Fitting an antibody to a charged helical surface

How does a binder grip a surface made largely of charged side chains? The target, a bacterial tetratricopeptide repeat protein, offers helices rich in carboxylates, with lysines, arginine and a few nonpolar groups among them. Burying such charges costs them their water, so they generally need polar partners in return. All structures and outcomes here are computed, and none has been tested in the laboratory.

Target sequence: MIKTDPENALFHYMLGLEYLKAEHSGKAVEPLRESIRIKPDYSAAYRELGKALEKEEQTSEAIEIYEKGIDVAEEQGDLQTAKEMRVFVKRLHKK

Starting antibody Fv: VH: EVQLVESGGGLVQPGGSLRLSCAASGFTSSIENYHWVRQAPGKGLEWVAAIRVYRGTTYYADSVKGRFTISADTSKNTAYLQMNSLRAEDTAVYYCSRRDGYSEGFVWGQGTLVTVSS VL: DIQMTQSPSSLSASVGDRVTITCRASQDESRYKAWYQQKPGKAPKLLIYSHDNLDSGVPSRFSGSRSGTDFTLTISSLQPEDFATYYCQQYGFNSLTFGQGTKVEIK

The predicted pose of the binder on its target:
Amino acid sequence: MIKTDPENALFHYMLGLEYLKAEHSGKAVEPLRESIRIKPDYSAAYRELGKALEKEEQTSEAIEIYEKGIDVAEEQGDLQTAKEMRVFVKRLHKK
Amino acid sequence: EVQLVESGGGLVQPGGSLRLSCAASGFTSSIENYHWVRQAPGKGLEWVAAIRVYRGTTYYADSVKGRFTISADTSKNTAYLQMNSLRAEDTAVYYCSRRDGYSEGFVWGQGTLVTVSS
Amino acid sequence: DIQMTQSPSSLSASVGDRVTITCRASQDESRYKAWYQQKPGKAPKLLIYSHDNLDSGVPSRFSGSRSGTDFTLTISSLQPEDFATYYCQQYGFNSLTFGQGTKVEIK
């Protein structure tokens, strides 16, 4: 399913979500990176990749991904997604 | 400490050019978005230009579009404003401003004066 | 796009007075608002960000609030060092928009 089409960003994103739903956060990381590689302005993919990285205890990279996601979301006027990630970054910095 | 230092201002004749620099230091965010804001003598603050470095996108106020170009060199932590076809109304103190990618507050430099006069 | 109309344009008040400055956005948007203090010959100094969050080191007599398109900066007890011009700012997209400024004079 994920090999069909250059608009594969959605398919890779959905694969990443399925891994997160199954609590396989480590396996979610690469599909979500690929989704971002194909579509660098895909705000939701940054949010979900950050969550996967947090669950894998890769806090520094999660912060970096969230910061990029905030930038992407703000540029597109998707302030709700930006606010979500800003909350996550602030939480991670409090530690 | 986070700091922005502008430079490159000076006196220039109408139609001339100047390049402003904004050197950043002490920022720990992975996001390097810069704004230029100017203030004419005795007037308020006017936004001029922005760059989002991560995706490389630029934005300009209508009053400067086609004459000014914002850019950044991440290896030098420096943003630039190339100002061409300068007019008397471009006379102002030019400030550089930047926020962290997760922060909602802006840091400001001290400003650099550009005077456009015959 | 968005216009920020700030009022009053100037005011004169005594030490200890409560001072309120209002900024109105031309449209009700989700964009963030900030307040700045600027003294002659200096860069603007951030006071309030994200509508009502006090920046680090800013005295607690400063506060911000929001009601719809109206944004308010309040100084609960004016001090001599609060002589300055105050600007509201809108941010959160690709540009910044500033109010026209309010000059506060101590008398």

H: and L: mark the binder's heavy and light chains, each numbered sequentially, and unprefixed residues belong to the target. Every round edits the template, the best design so far, and is compared with it.

In round 1, what does H:Ser30Val/H:Arg55Tyr do? The serine hydrogen-bonds to Glu67, and the arginine forms a salt bridge with Glu75.

Result: a large predicted loss. H:Val30 touches Glu64 and keeps only the backbone bond to Glu67. H:Tyr55 lies against Val72 and Glu75, while H:Tyr54 loses Tyr46 and Val72. H:Arg52 takes up the salt bridge, so crowding of H:Tyr54 may matter more than charge.

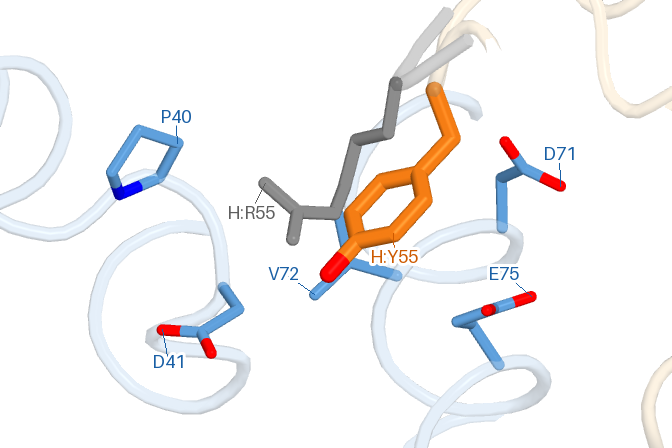
H:Arg55Tyr near Val72 and Glu75, with the old side chain gray, the new one orange and target residues blue. The close-ups each come from a single predicted structure, whose polar contacts are dashed; the description keeps to bonds found in a majority of the models.

Round 2 tries H:Ile31Arg/H:Thr57Leu/H:Tyr102Arg/L:Tyr32Val. The isoleucine rests on Glu67, Lys68 and Asp71, and the threonine hydrogen-bonds to Glu75. H:Tyr102 covers Val89 and His93, and L:Tyr32 meets Lys83. How does the set fare?

Result: predicted affinity is far lower, and no reliable binding geometry emerges. Leucine cannot hydrogen-bond to Glu75, one possible cause among several.

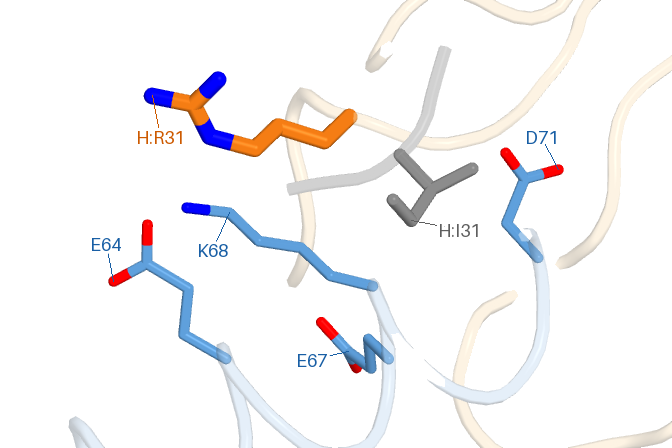
H:Ile31Arg beside Glu67, Lys68 and Asp71.

What about H:Ser30Asn/H:Arg52Tyr/H:Thr57Asp/L:Ser30Ala in round 3? H:Ser30 and H:Thr57 bond to Glu67 and Glu75 respectively, and L:Ser30 grazes Leu79 and Lys83. H:Arg52 engages both the carboxylate and backbone of Asp71 while leaning on Glu74 and Glu75.

Result: the design ranks much lower, with its placement uncertain. Removing a cation and adding an anion beside these acids is plausibly unfavorable.

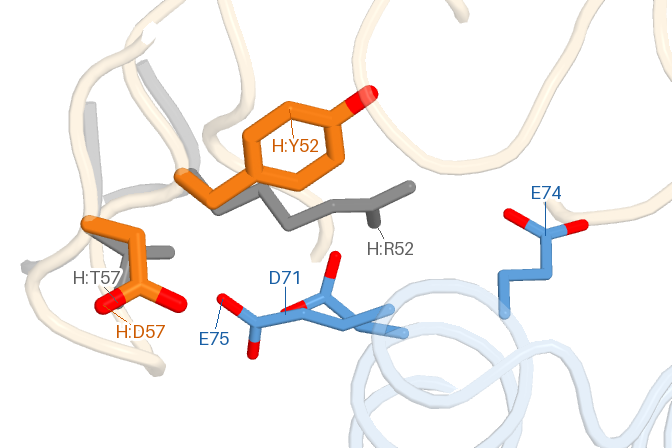
H:Arg52Tyr/H:Thr57Asp overlaid on the template's pose, near Asp71, Glu74 and Glu75.

Round 4 brings H:Tyr54Lys/H:Tyr59His. H:Tyr54 hydrogen-bonds to Tyr46 and nestles against it, Lys68 and Val72, while H:Tyr59 bonds to Glu75. What happens?

Result: the pair is predicted to be very damaging, and the model cannot settle on a complex. Lysine would put charge on a partly nonpolar patch, and histidine may not reach Glu75.

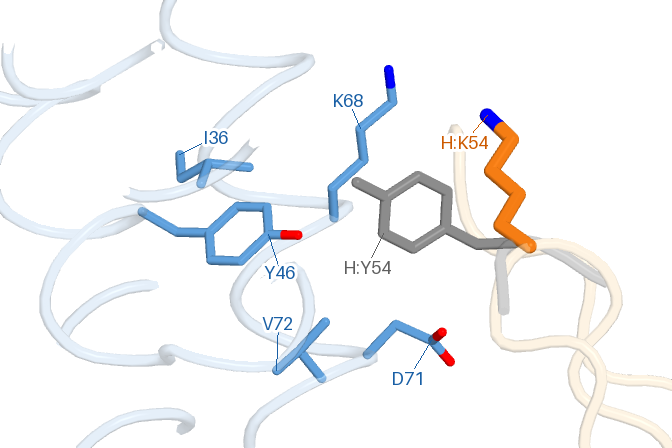
H:Tyr54Lys overlaid on the template's pose, near Tyr46, Lys68 and Val72.

How does round 5's H:Thr57Ser/H:Tyr102Ser/L:Tyr32Asp/L:Asn94Lys compare? The threonine bonds to Glu75's side chain and the asparagine to its backbone. H:Tyr102 contacts Val89 and His93, and L:Tyr32 contacts Lys83.

Result: the edits are predicted to be tolerated, and the template stays. H:Ser57 preserves the Glu75 bond, H:Ser102 touches Val89 and bonds through its backbone to Arg86, and L:Asp32 pairs with Lys83. These may offset L:Lys94 finding no partner and H:Arg55 losing its salt bridge.

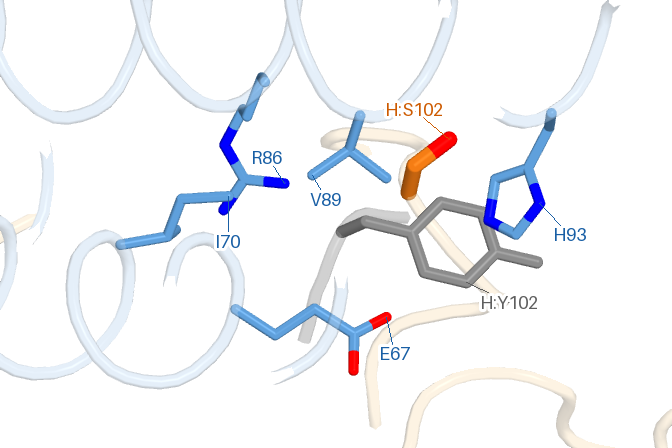
H:Tyr102Ser near Arg86, Val89 and His93.

In round 6, H:Asn33Asp/L:Tyr32Gln replaces a hydrogen-bond partner of Asp71 and the ring against Lys83. Which way does the prediction move?

Result: the complex is predicted to be destabilized. Neither new residue holds a steady contact. Aspartate lacks asparagine's donor group and probably repels Asp71, while glutamine offers Lys83 neither a ring nor a charge.

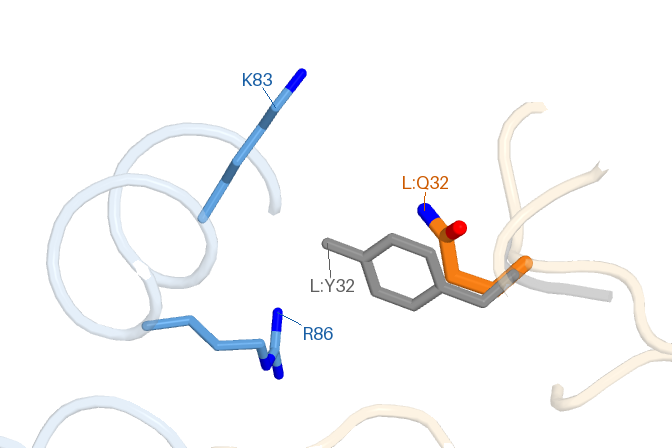
L:Tyr32Gln near Lys83 and Arg86.

Round 7 combines H:Ser29Thr/H:Asn33Asp/H:Tyr54Phe/H:Glu104Tyr. The serine brushes Glu67, the asparagine bonds to Asp71, the tyrosine contacts Tyr46, Lys68 and Val72, and the glutamate pairs with Arg86. What follows?

Result: a steep predicted loss, without a dependable pose. The acid near Asp71 recurs and Arg86 loses a counter-charge, but no single edit can be blamed.

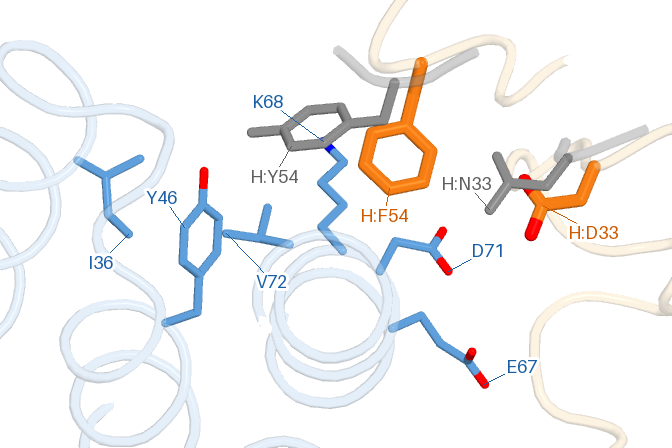
H:Tyr54Phe/H:Asn33Asp near Tyr46, Lys68, Asp71 and Val72.

Round 8's H:Ser29Phe/H:Gly101Ser enlarges two residues that only skim Glu67. What does the added bulk do?

Result: predicted affinity is lower. H:Phe29 reaches His93 and the H:Ser101 backbone bonds to Arg86, but H:Ser30 loses its backbone bond to Glu67 and L:Tyr32 leaves Lys83. The new contacts may come at the price of shifting the binder.

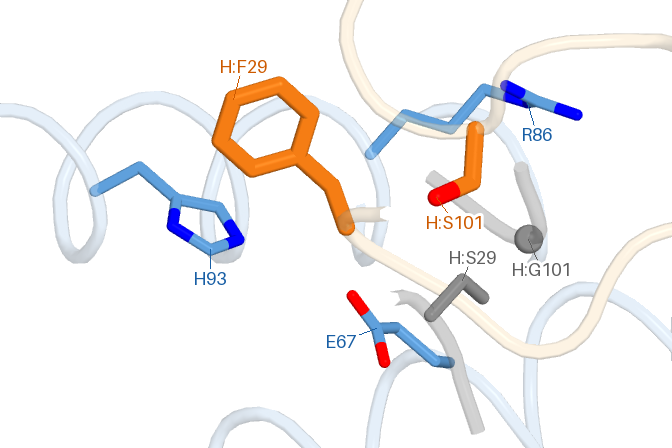
H:Gly101Ser/H:Ser29Phe near Glu67, Arg86 and His93.

What does round 9 yield with H:Ser30Thr/H:Arg52Trp/H:Thr57Glu/L:Phe93Trp? The heavy-chain residues bond to Glu67, Asp71 and Glu75 respectively, and the phenylalanine sits on Gly77 and Leu79.

Result: the variant ranks far lower and cannot be placed with confidence. As in round 3, Asp71 loses its arginine and Glu75 is offered an acid, suggesting a charge mismatch.

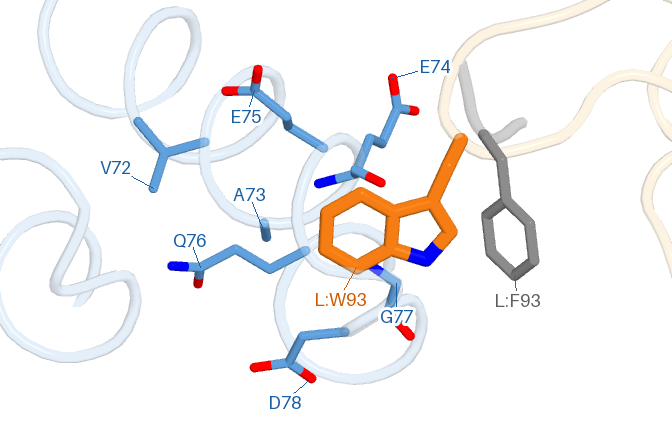
L:Phe93Trp overlaid on the template's pose, near Glu74, Glu75 and Gly77.

Round 10 makes H:Asn33Leu/H:Tyr54Glu, changing the amide at Asp71 and the ring at Tyr46, Lys68 and Val72. How does the complex respond?

Result: it is predicted to be strongly destabilized, leaving the contacts unclear. Leucine cannot donate a hydrogen bond, and glutamate may fit poorly between Asp71 and Val72 despite Lys68 nearby.

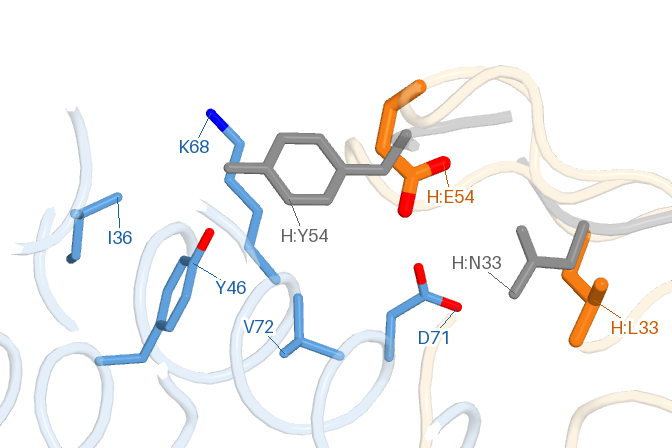
H:Tyr54Glu/H:Asn33Leu overlaid on the template's pose, near Lys68, Asp71 and Val72.

Round 11 tests H:Arg52Leu/H:Glu104Arg/L:Tyr32Asp/L:Phe93Leu. The charged residues pair with Asp71 and Arg86 respectively, the tyrosine meets Lys83, and the phenylalanine meets Gly77 and Leu79. What is the effect?

Result: the set is predicted to be severely damaging, with no trustworthy arrangement. Removing both salt bridges and facing Arg86 with another cation seems a likelier cause than L:Asp32, which round 5 accommodated.

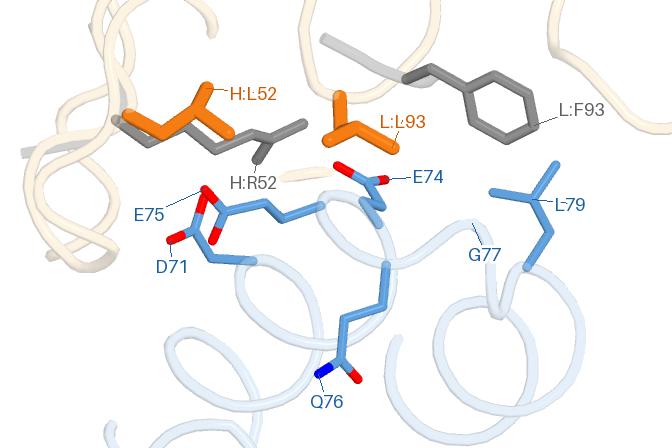
L:Phe93Leu/H:Arg52Leu overlaid on the template's pose, near Asp71, Gly77 and Leu79.

What comes of H:Gly101Arg/H:Tyr102Phe in round 12? The glycine hardly reaches Glu67, and the tyrosine lies on Val89 and His93.

Result: the ranking is essentially unchanged, so the template remains. H:Arg101 gains a salt bridge to Glu67 and a hydrogen bond to His93, and H:Phe102 keeps only His93. H:Ser30 loses its bonds to Glu67, which seems simply to swap partners.

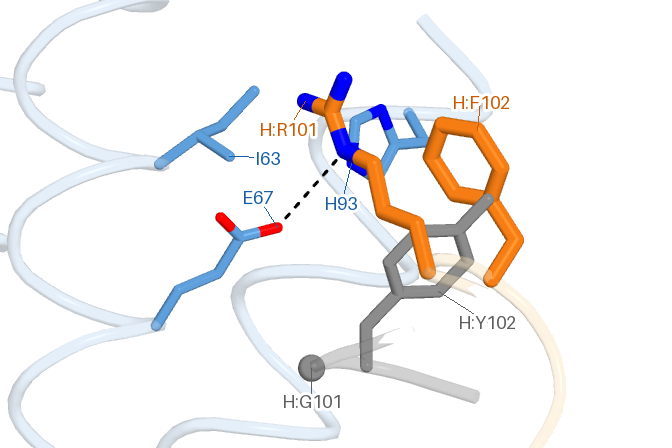
H:Tyr102Phe/H:Gly101Arg near Glu67 and His93, with the template overlaid on the new pose.

Round 13 introduces L:Arg31Tyr/L:Phe93His. The arginine just grazes Leu79, and the phenylalanine rests on Gly77 and Leu79. How does this pair rank?

Result: it is predicted to be advantageous and becomes the template. L:Tyr31 now packs against Leu79, L:His93 lightly touches Glu74, Glu75 and Gly77, and H:Ile31 shifts from Asp71 to Ile70. Plausibly, Leu79 keeps an aromatic cover while a more polar ring faces the acids.

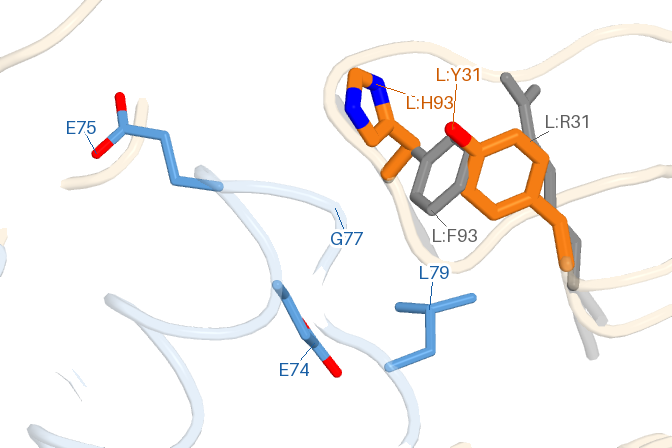
L:Phe93His/L:Arg31Tyr near Glu74, Glu75, Gly77 and Leu79.

In round 14, what does H:Glu32Ser/H:Tyr54Phe/H:Gly101Ala/L:Ser30Asp do? The glutamate and glycine have no steady contacts, the tyrosine engages Tyr46, Lys68 and Val72, and the serine brushes Leu79.

Result: a predicted gain, and these edits join the template. H:Ala101 fits against Glu67 and Ile70 and bonds through its backbone to Arg86. H:Phe54 keeps Lys68 and Val72 but gives up Tyr46, and H:Ser30 releases Glu67. H:Ser32 makes no steady contact, and L:Asp30 only skims Leu79 and Lys83. The alanine's packing and one fewer heavy-chain acid may both help, though neither is isolated.

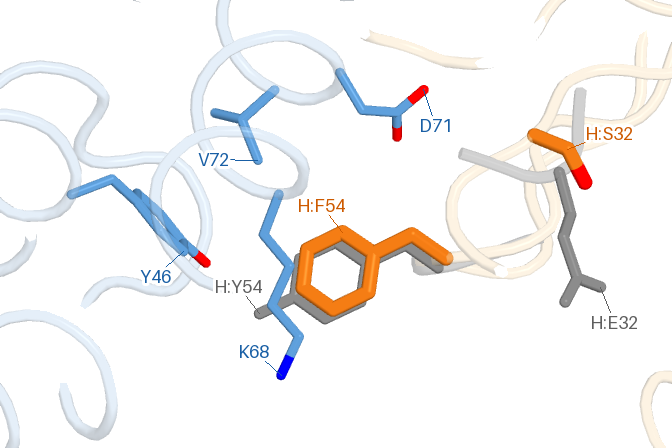
H:Tyr54Phe/H:Glu32Ser near Tyr46, Lys68, Asp71 and Val72.

Round 15 applies H:Tyr102Ser/L:Tyr32Glu. H:Tyr102 now contacts Glu67, Arg86, Val89 and His93, while L:Tyr32 lies on Lys83 and bonds to Arg86. What changes?

Result: predicted affinity stays about level, and the template is kept. H:Ser102 bonds to Glu67 and still touches Val89, and L:Glu32 pairs with Lys83. As in round 5, polar bonds appear to compensate for the rings.

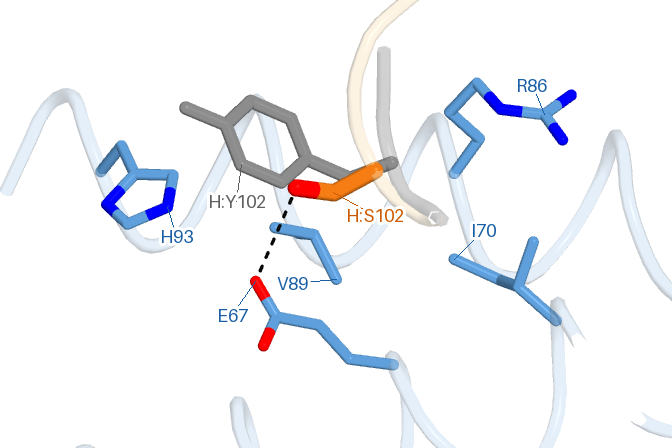
H:Tyr102Ser near Glu67, Arg86, Val89 and His93.

The best design carries the edits of rounds 13 and 14 and ranks far above the start, with a confidently modelled interface.

Final Fv: VH: EVQLVESGGGLVQPGGSLRLSCAASGFTSSISNYHWVRQAPGKGLEWVAAIRVFRGTTYYADSVKGRFTISADTSKNTAYLQMNSLRAEDTAVYYCSRRDAYSEGFVWGQGTLVTVSS VL: DIQMTQSPSSLSASVGDRVTITCRASQDEDYYKAWYQQKPGKAPKLLIYSHDNLDSGVPSRFSGSRSGTDFTLTISSLQPEDFATYYCQQYGHNSLTFGQGTKVEIK

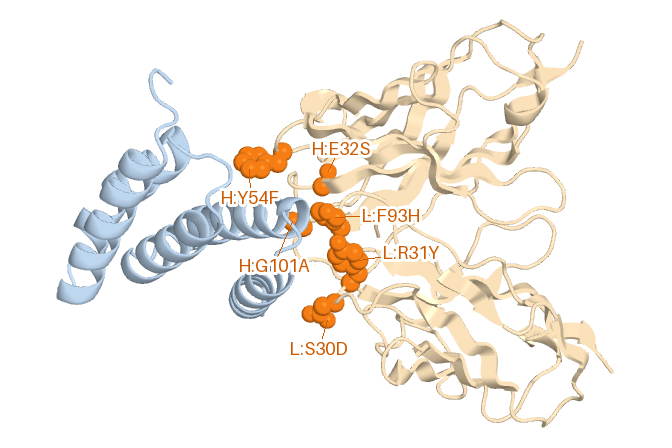
The final complex, with the target pale blue, the binder pale orange and side chains that differ from the start as orange spheres.

So what does this target want? The predictions favor cations and hydrogen-bond donors along its acidic stretch: H:Arg52 at Asp71, H:Arg99 at Glu74, and H:Arg55, H:Thr57 and H:Tyr59 around Glu75, with L:His93 bonding to the backbone there. The basic patch suits an acid, H:Glu104, which ends up against Arg86 and paired with Lys90.

The modelled packing comes from H:Ile31 along the helix, H:Phe54 on Lys68 and Val72, small H:Ala101 at Ile70 and L:Tyr31 on Leu79. There seems to be latitude at H:102, for a ring or serine, and at L:32, for tyrosine or an acid.

Since edits always came in groups, the cautions are inferences. The predictions disfavor replacing H:Arg52, H:Asn33 or H:Glu104, putting a charge at H:54, and pointing acids at Asp71 or Glu75 from H:33 or H:57.